Student: The target is small ribosomal subunit protein bS20 from Candidatus Harrisonbacteria: MITDSAKKAYRQSLRRRARNIERKTKLQKTIKGYKALVVAKKMEEAAKALPNLYAIIDKTAKVGIIKENKANRLKSRLTHLLGSKS

The starting nanobody, numbered sequentially along its chain, is: QVQLVESGGGLVQAGGSLRLSCAVSGRISSIALLGWFRQAPGKEREFVATIITSDGRLLYADSVKGRFTISRDTAKNMVFLQMNSLKIEDTALYYCAVFSTSGDPFSPGYINYSYWGQGTQVTVSS

Co-folded model of the target and the binder:
């Protein structure tokens, strides 16, 4: 017999999984959007987007979806793109 | 309330040096990134140098690497740009910028701020 506490725990686990999927998706979309701005040479818009990108990366690492070292490398590589001339 | 004030610009001969300063006043929570940008006449604003506050990493545009040095005095809320071996193409209006965030980026209360100074002119003559 499934208890009310077990039903609640199961529903909470599904919501956590959904949140993690949303976070991964938002991270990927935010990176893609930022890179598109750099490719289009919209450097001011890219710079304005960078703090939001950092906050998403840091939160994604804080909740354990990516490792802290991966988060630091990602931020470094993405910021380096602001220095590209083309 | 928040104010960024650049200083140290001027006219300098090619090969010379200048040191830019940026005084940051007012309350800025959770600074994510701070640095220098520049805009030459008829061109878009471009990245020059930045400090990533989470790990202290310094990043430079390829065009200034080896010639410019960014630094920060956190206690005095100052950001500096030492510019050596200046070239005519370094002529631009130089802006200090600070980027901060507030709140959880996955929640409705998330706020994202950018702060820019009015700029200081650097003119490099031959």
């Amino acid at each position: 017999m499934i208890t009310d506490s077990a039903k609640k725990a199961y529903r909470q686990s599904l919501r956590r999984r959904a949140r993690n999927i949303e976070r991964k998706t938002k991270l990927q979309k935010t990176i893609k959007g930022y890179k598109a701005l750099v490719v289009a040479k919209k450097m001011e818009e890219a710079a304005k987007a960078l703090p939001n990108l950092y906050a998403i990366i840091d939160k994604t690492a804080k909740v354990g979806i990516i490792k802290e070292n991966k988060a630091n490398r990602l931020k470094s590589r993405l910021t380096h793109l602001l220095g590209s001339k083309s | 309330q928040v104010q960024l004030v650049e200083s140290g610009g001027g006219l300098v001969q090619a090969g010379g040096s200048l040191r830019l300063s940026c005084a940051v006043s007012g309350r800025i929570s959770s600074i994510a990134l701070l640095g220098w940008f520049r805009q030459a006449p008829g061109k878009e604003r471009e990245f020059v140098a930045t400090i990533i506050t989470s790990d202290g990493r310094l990043l430079y545009a390829d065009s200034v690497k080896g010639r410019f040095t960014i630094s920060r005095d956190t206690a005095k809320n100052m950001v500096f740009l030492q510019m050596n071996s200046l070239k005519i193409e370094d002529t631009a209006l130089y802006y200090c910028a600070v980027f901060s965030t507030s709140g959880d980026p996955f929640s409705p209360g998330y706020i994202n701020y950018s702060y820019w100074g009015q700029g200081t002119q650097v003119t490099v003559s031959s």

How does it sit?

Tutor: It lies across the target's helices. CDR3 covers target Pro51 through Lys59 and reaches Lys26, CDR2 meets Tyr54 and Thr79, and the framework touches Glu44 and Leu82. Every structure, gain, loss and tie here is computed, not measured. Each round mutates the reference, the best binder so far.

Student: What about Ser114 to Asn in CDR3? The serine only grazes target Lys48.

Tutor: It comes out behind in the prediction and is dropped. No reliable pose emerges, and so faint a contact doesn't explain why.

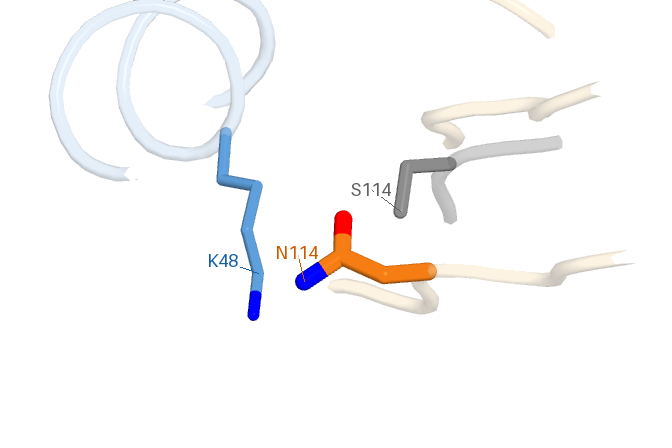
Ser114 to Asn near target Lys48, with the old side chain gray, the new orange and target residues blue. Each close-up shows one of several predicted models, with close polar atoms joined by dashes; the discussion ignores those that don't recur across predictions.

Student: And Ser54 to Arg in CDR2, where serine hydrogen-bonds to target Lys75?

Tutor: That outperforms the start in silico and becomes the reference. Arginine forms a salt bridge with target Asp58, so its reach and positive charge probably help.

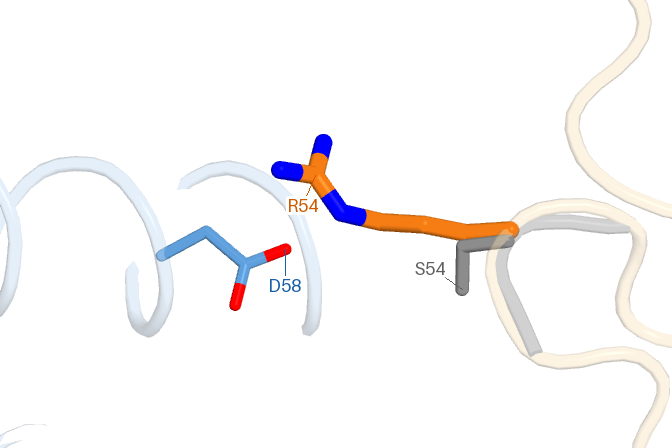
Ser54 to Arg near target Asp58, with the old binder overlaid on the new pose.

Student: Arg54 to Ile comes with Asp104 to Val in CDR3. The old residues pair with target Asp58 and Lys59, respectively.

Tutor: This variant is far less likely to bind, by the model, and cannot be placed confidently. Neither hydrophobic replacement can form a salt bridge, a plausible cause, though their effects can't be separated.

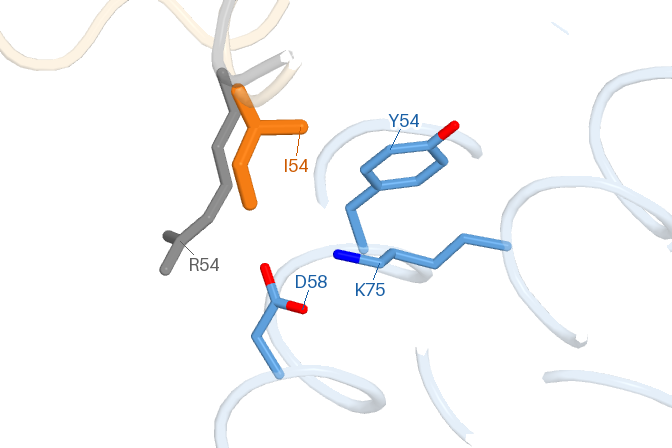
Arg54 to Ile, overlaid on the earlier pose near target Tyr54, Asp58 and Lys75.

Student: Phe106 in CDR3 rests against target Arg23, Lys26, Ile56 and Lys59. How does Phe106 to Leu fare?

Tutor: It is far inferior by the score, with no dependable pose. Arginine and lysine have long hydrocarbon stems, which a broad ring may cover better than leucine can.

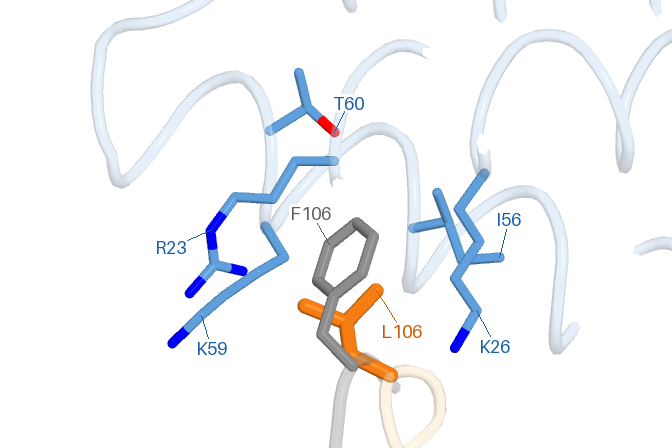
Phe106 to Leu among target Arg23, Lys26, Ile56 and Lys59.

Student: What of Ile31 to Asn in CDR1 with Thr101 to Val in CDR3? Ile31 has no stable contact, while Thr101 touches target Pro51.

Tutor: The pair comes out far ahead in the prediction and is kept. Asn31 hydrogen-bonds to the backbone of target Pro51, while Val101 nestles against Pro51 and Asn52. Binder Arg54 and Asp55 also gain contacts with target Tyr54. The added bond, the nonpolar packing or both could be responsible.

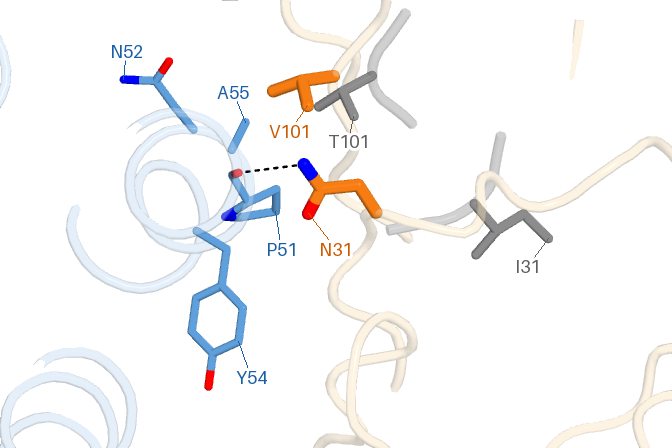
Thr101 to Val and Ile31 to Asn near target Pro51, Asn52 and Tyr54.

Student: Take Phe106 to Gln with Tyr110 to Ser, also in CDR3. Phe106 has its earlier partners, and Tyr110 touches and hydrogen-bonds to target Asn52.

Tutor: Together they underperform badly in silico, leaving the pose uncertain. Removing both rings probably strips away too much packing surface.

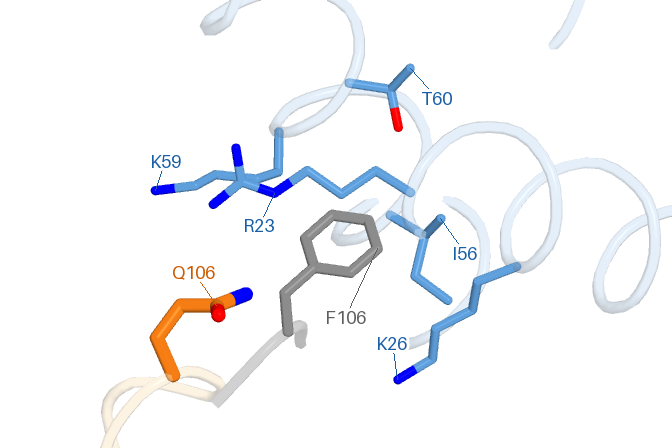
Phe106 to Gln, overlaid on the earlier pose among target Arg23, Lys26, Ile56 and Lys59.

Student: How about Ser114 to Pro, at that light touch on target Lys48?

Tutor: It is expected to be a much weaker binder, and its placement is unclear. Proline restricts the backbone and lacks an amide hydrogen, so it may distort the base of CDR3.

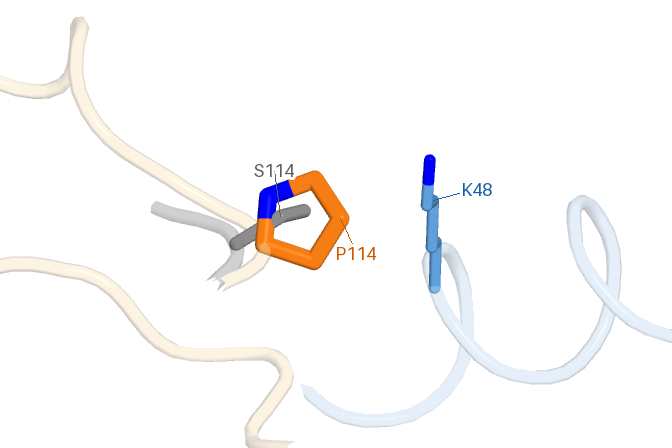
Ser114 to Pro, overlaid on the earlier pose beside target Lys48.

Student: Ile52 in CDR2 sits against target Tyr54 and Thr79. What does Ile52 to Leu do?

Tutor: It falls far behind in the prediction, without a trustworthy pose. Leucine matches isoleucine in size and greasiness, which suggests that the branching pattern matters here.

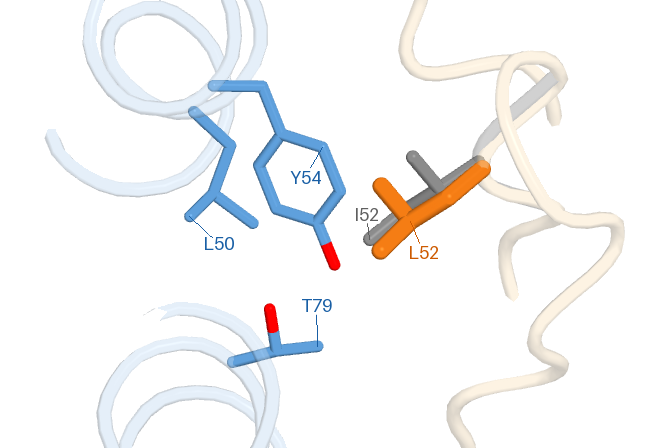
Ile52 to Leu, overlaid on the earlier pose near target Leu50, Tyr54 and Thr79.

Student: And Ile52 to Lys, facing the same residues?

Tutor: By the score it is also far inferior, again with an unresolved pose. Lysine likewise loses isoleucine's shape, and may push a charge into a largely nonpolar patch. Ile52 stays.

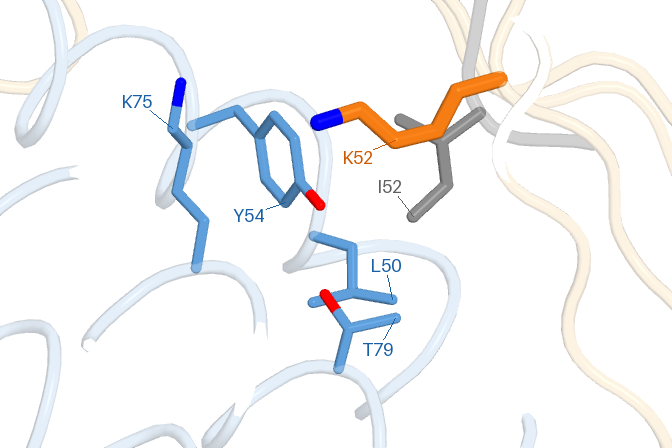
Ile52 to Lys, overlaid on the earlier pose near target Leu50, Tyr54, Lys75 and Thr79.

Student: Consider Val101 to Tyr with Pro105 to Lys. Valine touches target Pro51 and Asn52. The CDR3 proline lies against target Ala55, Ile56 and Lys59, and its backbone hydrogen-bonds to Lys26.

Tutor: The model makes binding much less likely. The pose shifts, Tyr101 meets target Tyr54 instead, and Lys105 finds no lasting partner. Binder Arg54's packing and Asp55's bond to that target tyrosine disappear. Extra bulk or a loosened loop could be the cause.

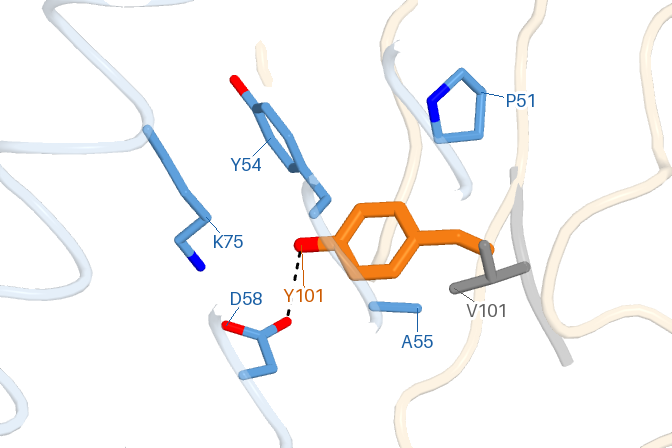
Val101 to Tyr near target Pro51, Tyr54 and Ala55, with the old binder overlaid on the new pose.

Student: What about Tyr110 to Glu alone, where the tyrosine bonds to target Asn52?

Tutor: It underperforms heavily in silico. Glu110 gains a salt bridge to target Lys26, but the Asn52 contacts go, as does binder Asp55's bond to target Tyr54. A new charge pair apparently cannot replace what the tyrosine supplies.

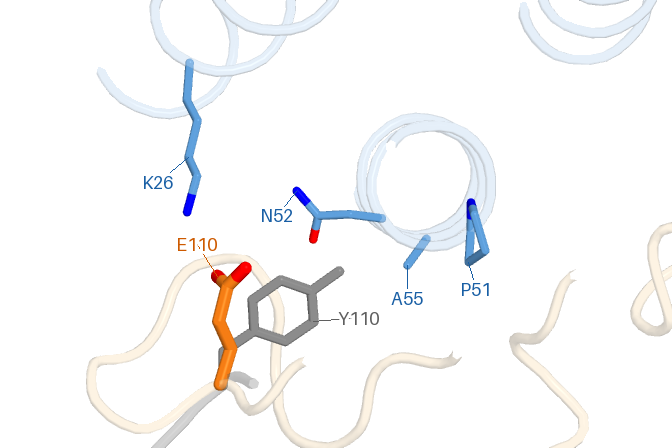
Tyr110 to Glu near target Lys26, Asn52 and Ala55.

Student: Asp55 to Glu in CDR2 accompanies Asp104 to His. Asp55 hydrogen-bonds to target Tyr54, and Asp104 pairs with target Lys59.

Tutor: A far weaker binder is expected, with no convincing pose. Glutamate may be too long for that bond, and histidine lacks the negative charge, but this round isolates neither.

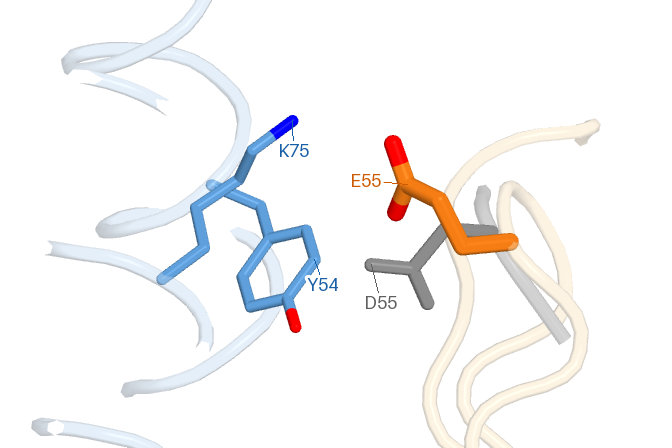
Asp55 to Glu, overlaid on the earlier pose near target Tyr54 and Lys75.

Student: And Asn112 to Gln in CDR3, where asparagine just brushes target Asn52?

Tutor: That is superior by the score and becomes the reference. Glutamine settles against target Asn52, presumably because its extra methylene closes the gap.

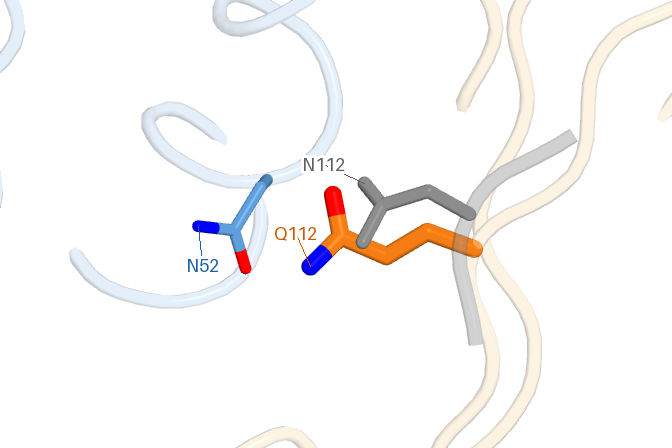
Asn112 to Gln beside target Asn52.

Student: What follows from Ser100 to Tyr with Gln112 to Ser? Ser100, in CDR3, skims target Pro51, and Gln112 rests on target Asn52.

Tutor: The variant comes out behind in the prediction. Tyr100 still hardly reaches target Pro51, Ser112 loses contact, and binder Tyr60 loses a backbone bond to target Ser84. Shortening residue 112 may be the cost, though the tyrosine could contribute.

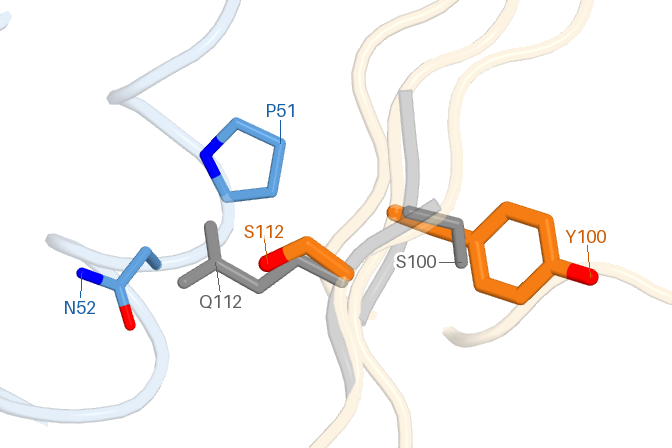
Ser100 to Tyr and Gln112 to Ser near target Pro51 and Asn52.

Student: How about Val101 to Phe with Asp104 to Trp? Valine covers target Pro51 and Asn52, and aspartate bridges to target Lys59.

Tutor: They underperform by a wide margin in silico. The binder shifts, and although Phe101 retains valine's partners, Trp104 merely grazes target Ile56. The lost salt bridge and added bulk are both suspects. A new bridge from binder Asp55 to target Lys75 evidently doesn't compensate.

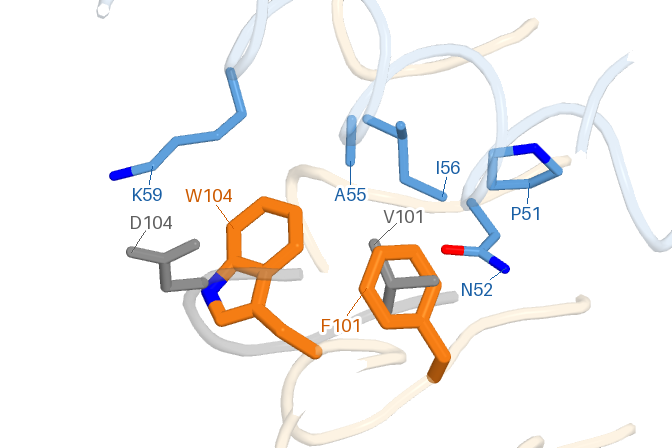
Val101 to Phe and Asp104 to Trp near target Pro51, Asn52, Ile56 and Lys59.

Student: Arg57 in CDR2 hydrogen-bonds to target Tyr54, touches Ser76 and Thr79, and lies near the similarly charged Lys85. What about Arg57 to Lys?

Tutor: It is about level in the prediction, so the reference keeps arginine. Lys57 retains only target Thr79, while binder Lys65 and Phe99 pick up target Ser86 and Ala47. Those gains, or reduced repulsion, may offset the losses.

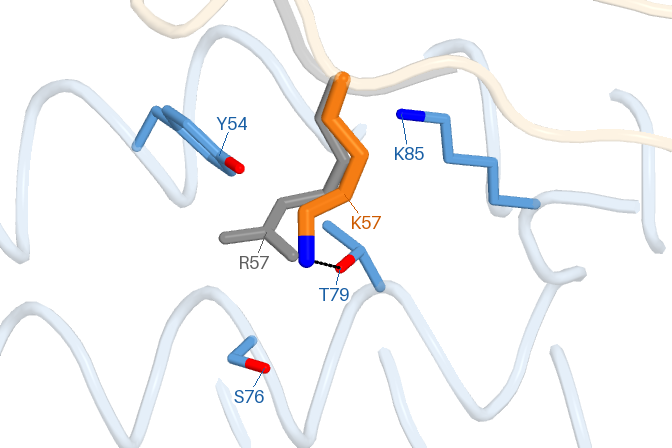
Arg57 to Lys near target Tyr54, Ser76, Thr79 and Lys85.

Student: And Ser100 to Gln with Ser114 to Tyr? These serines scarcely reach target Pro51 and Lys48, respectively.

Tutor: This is expected to be a stronger binder and becomes the reference. Tyr114 lies against target Lys48, while Gln100 remains peripheral. Binder Phe47 and Leu59 gain contact with target Gly83, though binder Arg45 loses its packing against target Glu44. A ring along the lysine stem is a plausible explanation, but neither mutation appears alone.

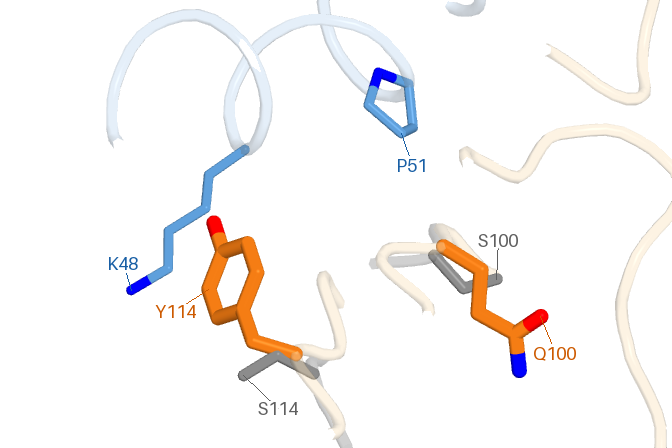
Ser114 to Tyr and Ser100 to Gln near target Lys48 and Pro51.

Student: Which design is best overall?

Tutor: That one, far ahead of the start in the prediction. It carries Asn31, Arg54, Gln100, Val101, Gln112 and Tyr114: QVQLVESGGGLVQAGGSLRLSCAVSGRISSNALLGWFRQAPGKEREFVATIITRDGRLLYADSVKGRFTISRDTAKNMVFLQMNSLKIEDTALYYCAVFQVSGDPFSPGYIQYYYWGQGTQVTVSS

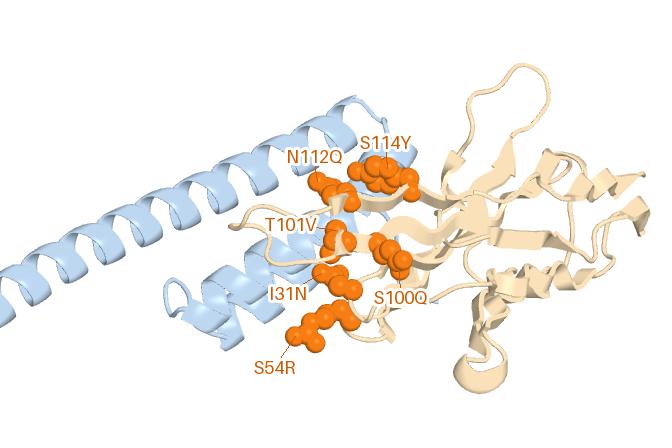
The final complex, with the target pale blue, the binder pale orange and side chains that differ from the start as orange spheres.

Student: So what does this target want from a binder?

Tutor: The predictions favor complementary charges, with binder Arg54 facing target Asp58 and, judging from paired mutations, Asp104 facing target Lys59. They also favor closely fitted packing: branched Ile52 against target Tyr54 and Thr79, aromatic Phe106 among the target's basic side chains, and aromatic Tyr110 with long, polar Gln112 at target Asn52.

With support only from combinations, they prefer hydrogen-bonding Asn31 and compact Val101 around target Pro51, rigid Pro105 in the loop, and Tyr114 over target Lys48. Binder position 57 accepts arginine or lysine.

They disfavor replacing the rings at 106 and 110, reshaping residue 52, putting asparagine or proline at 114, and combining bulk at 101 with the loss of Asp104 or Pro105.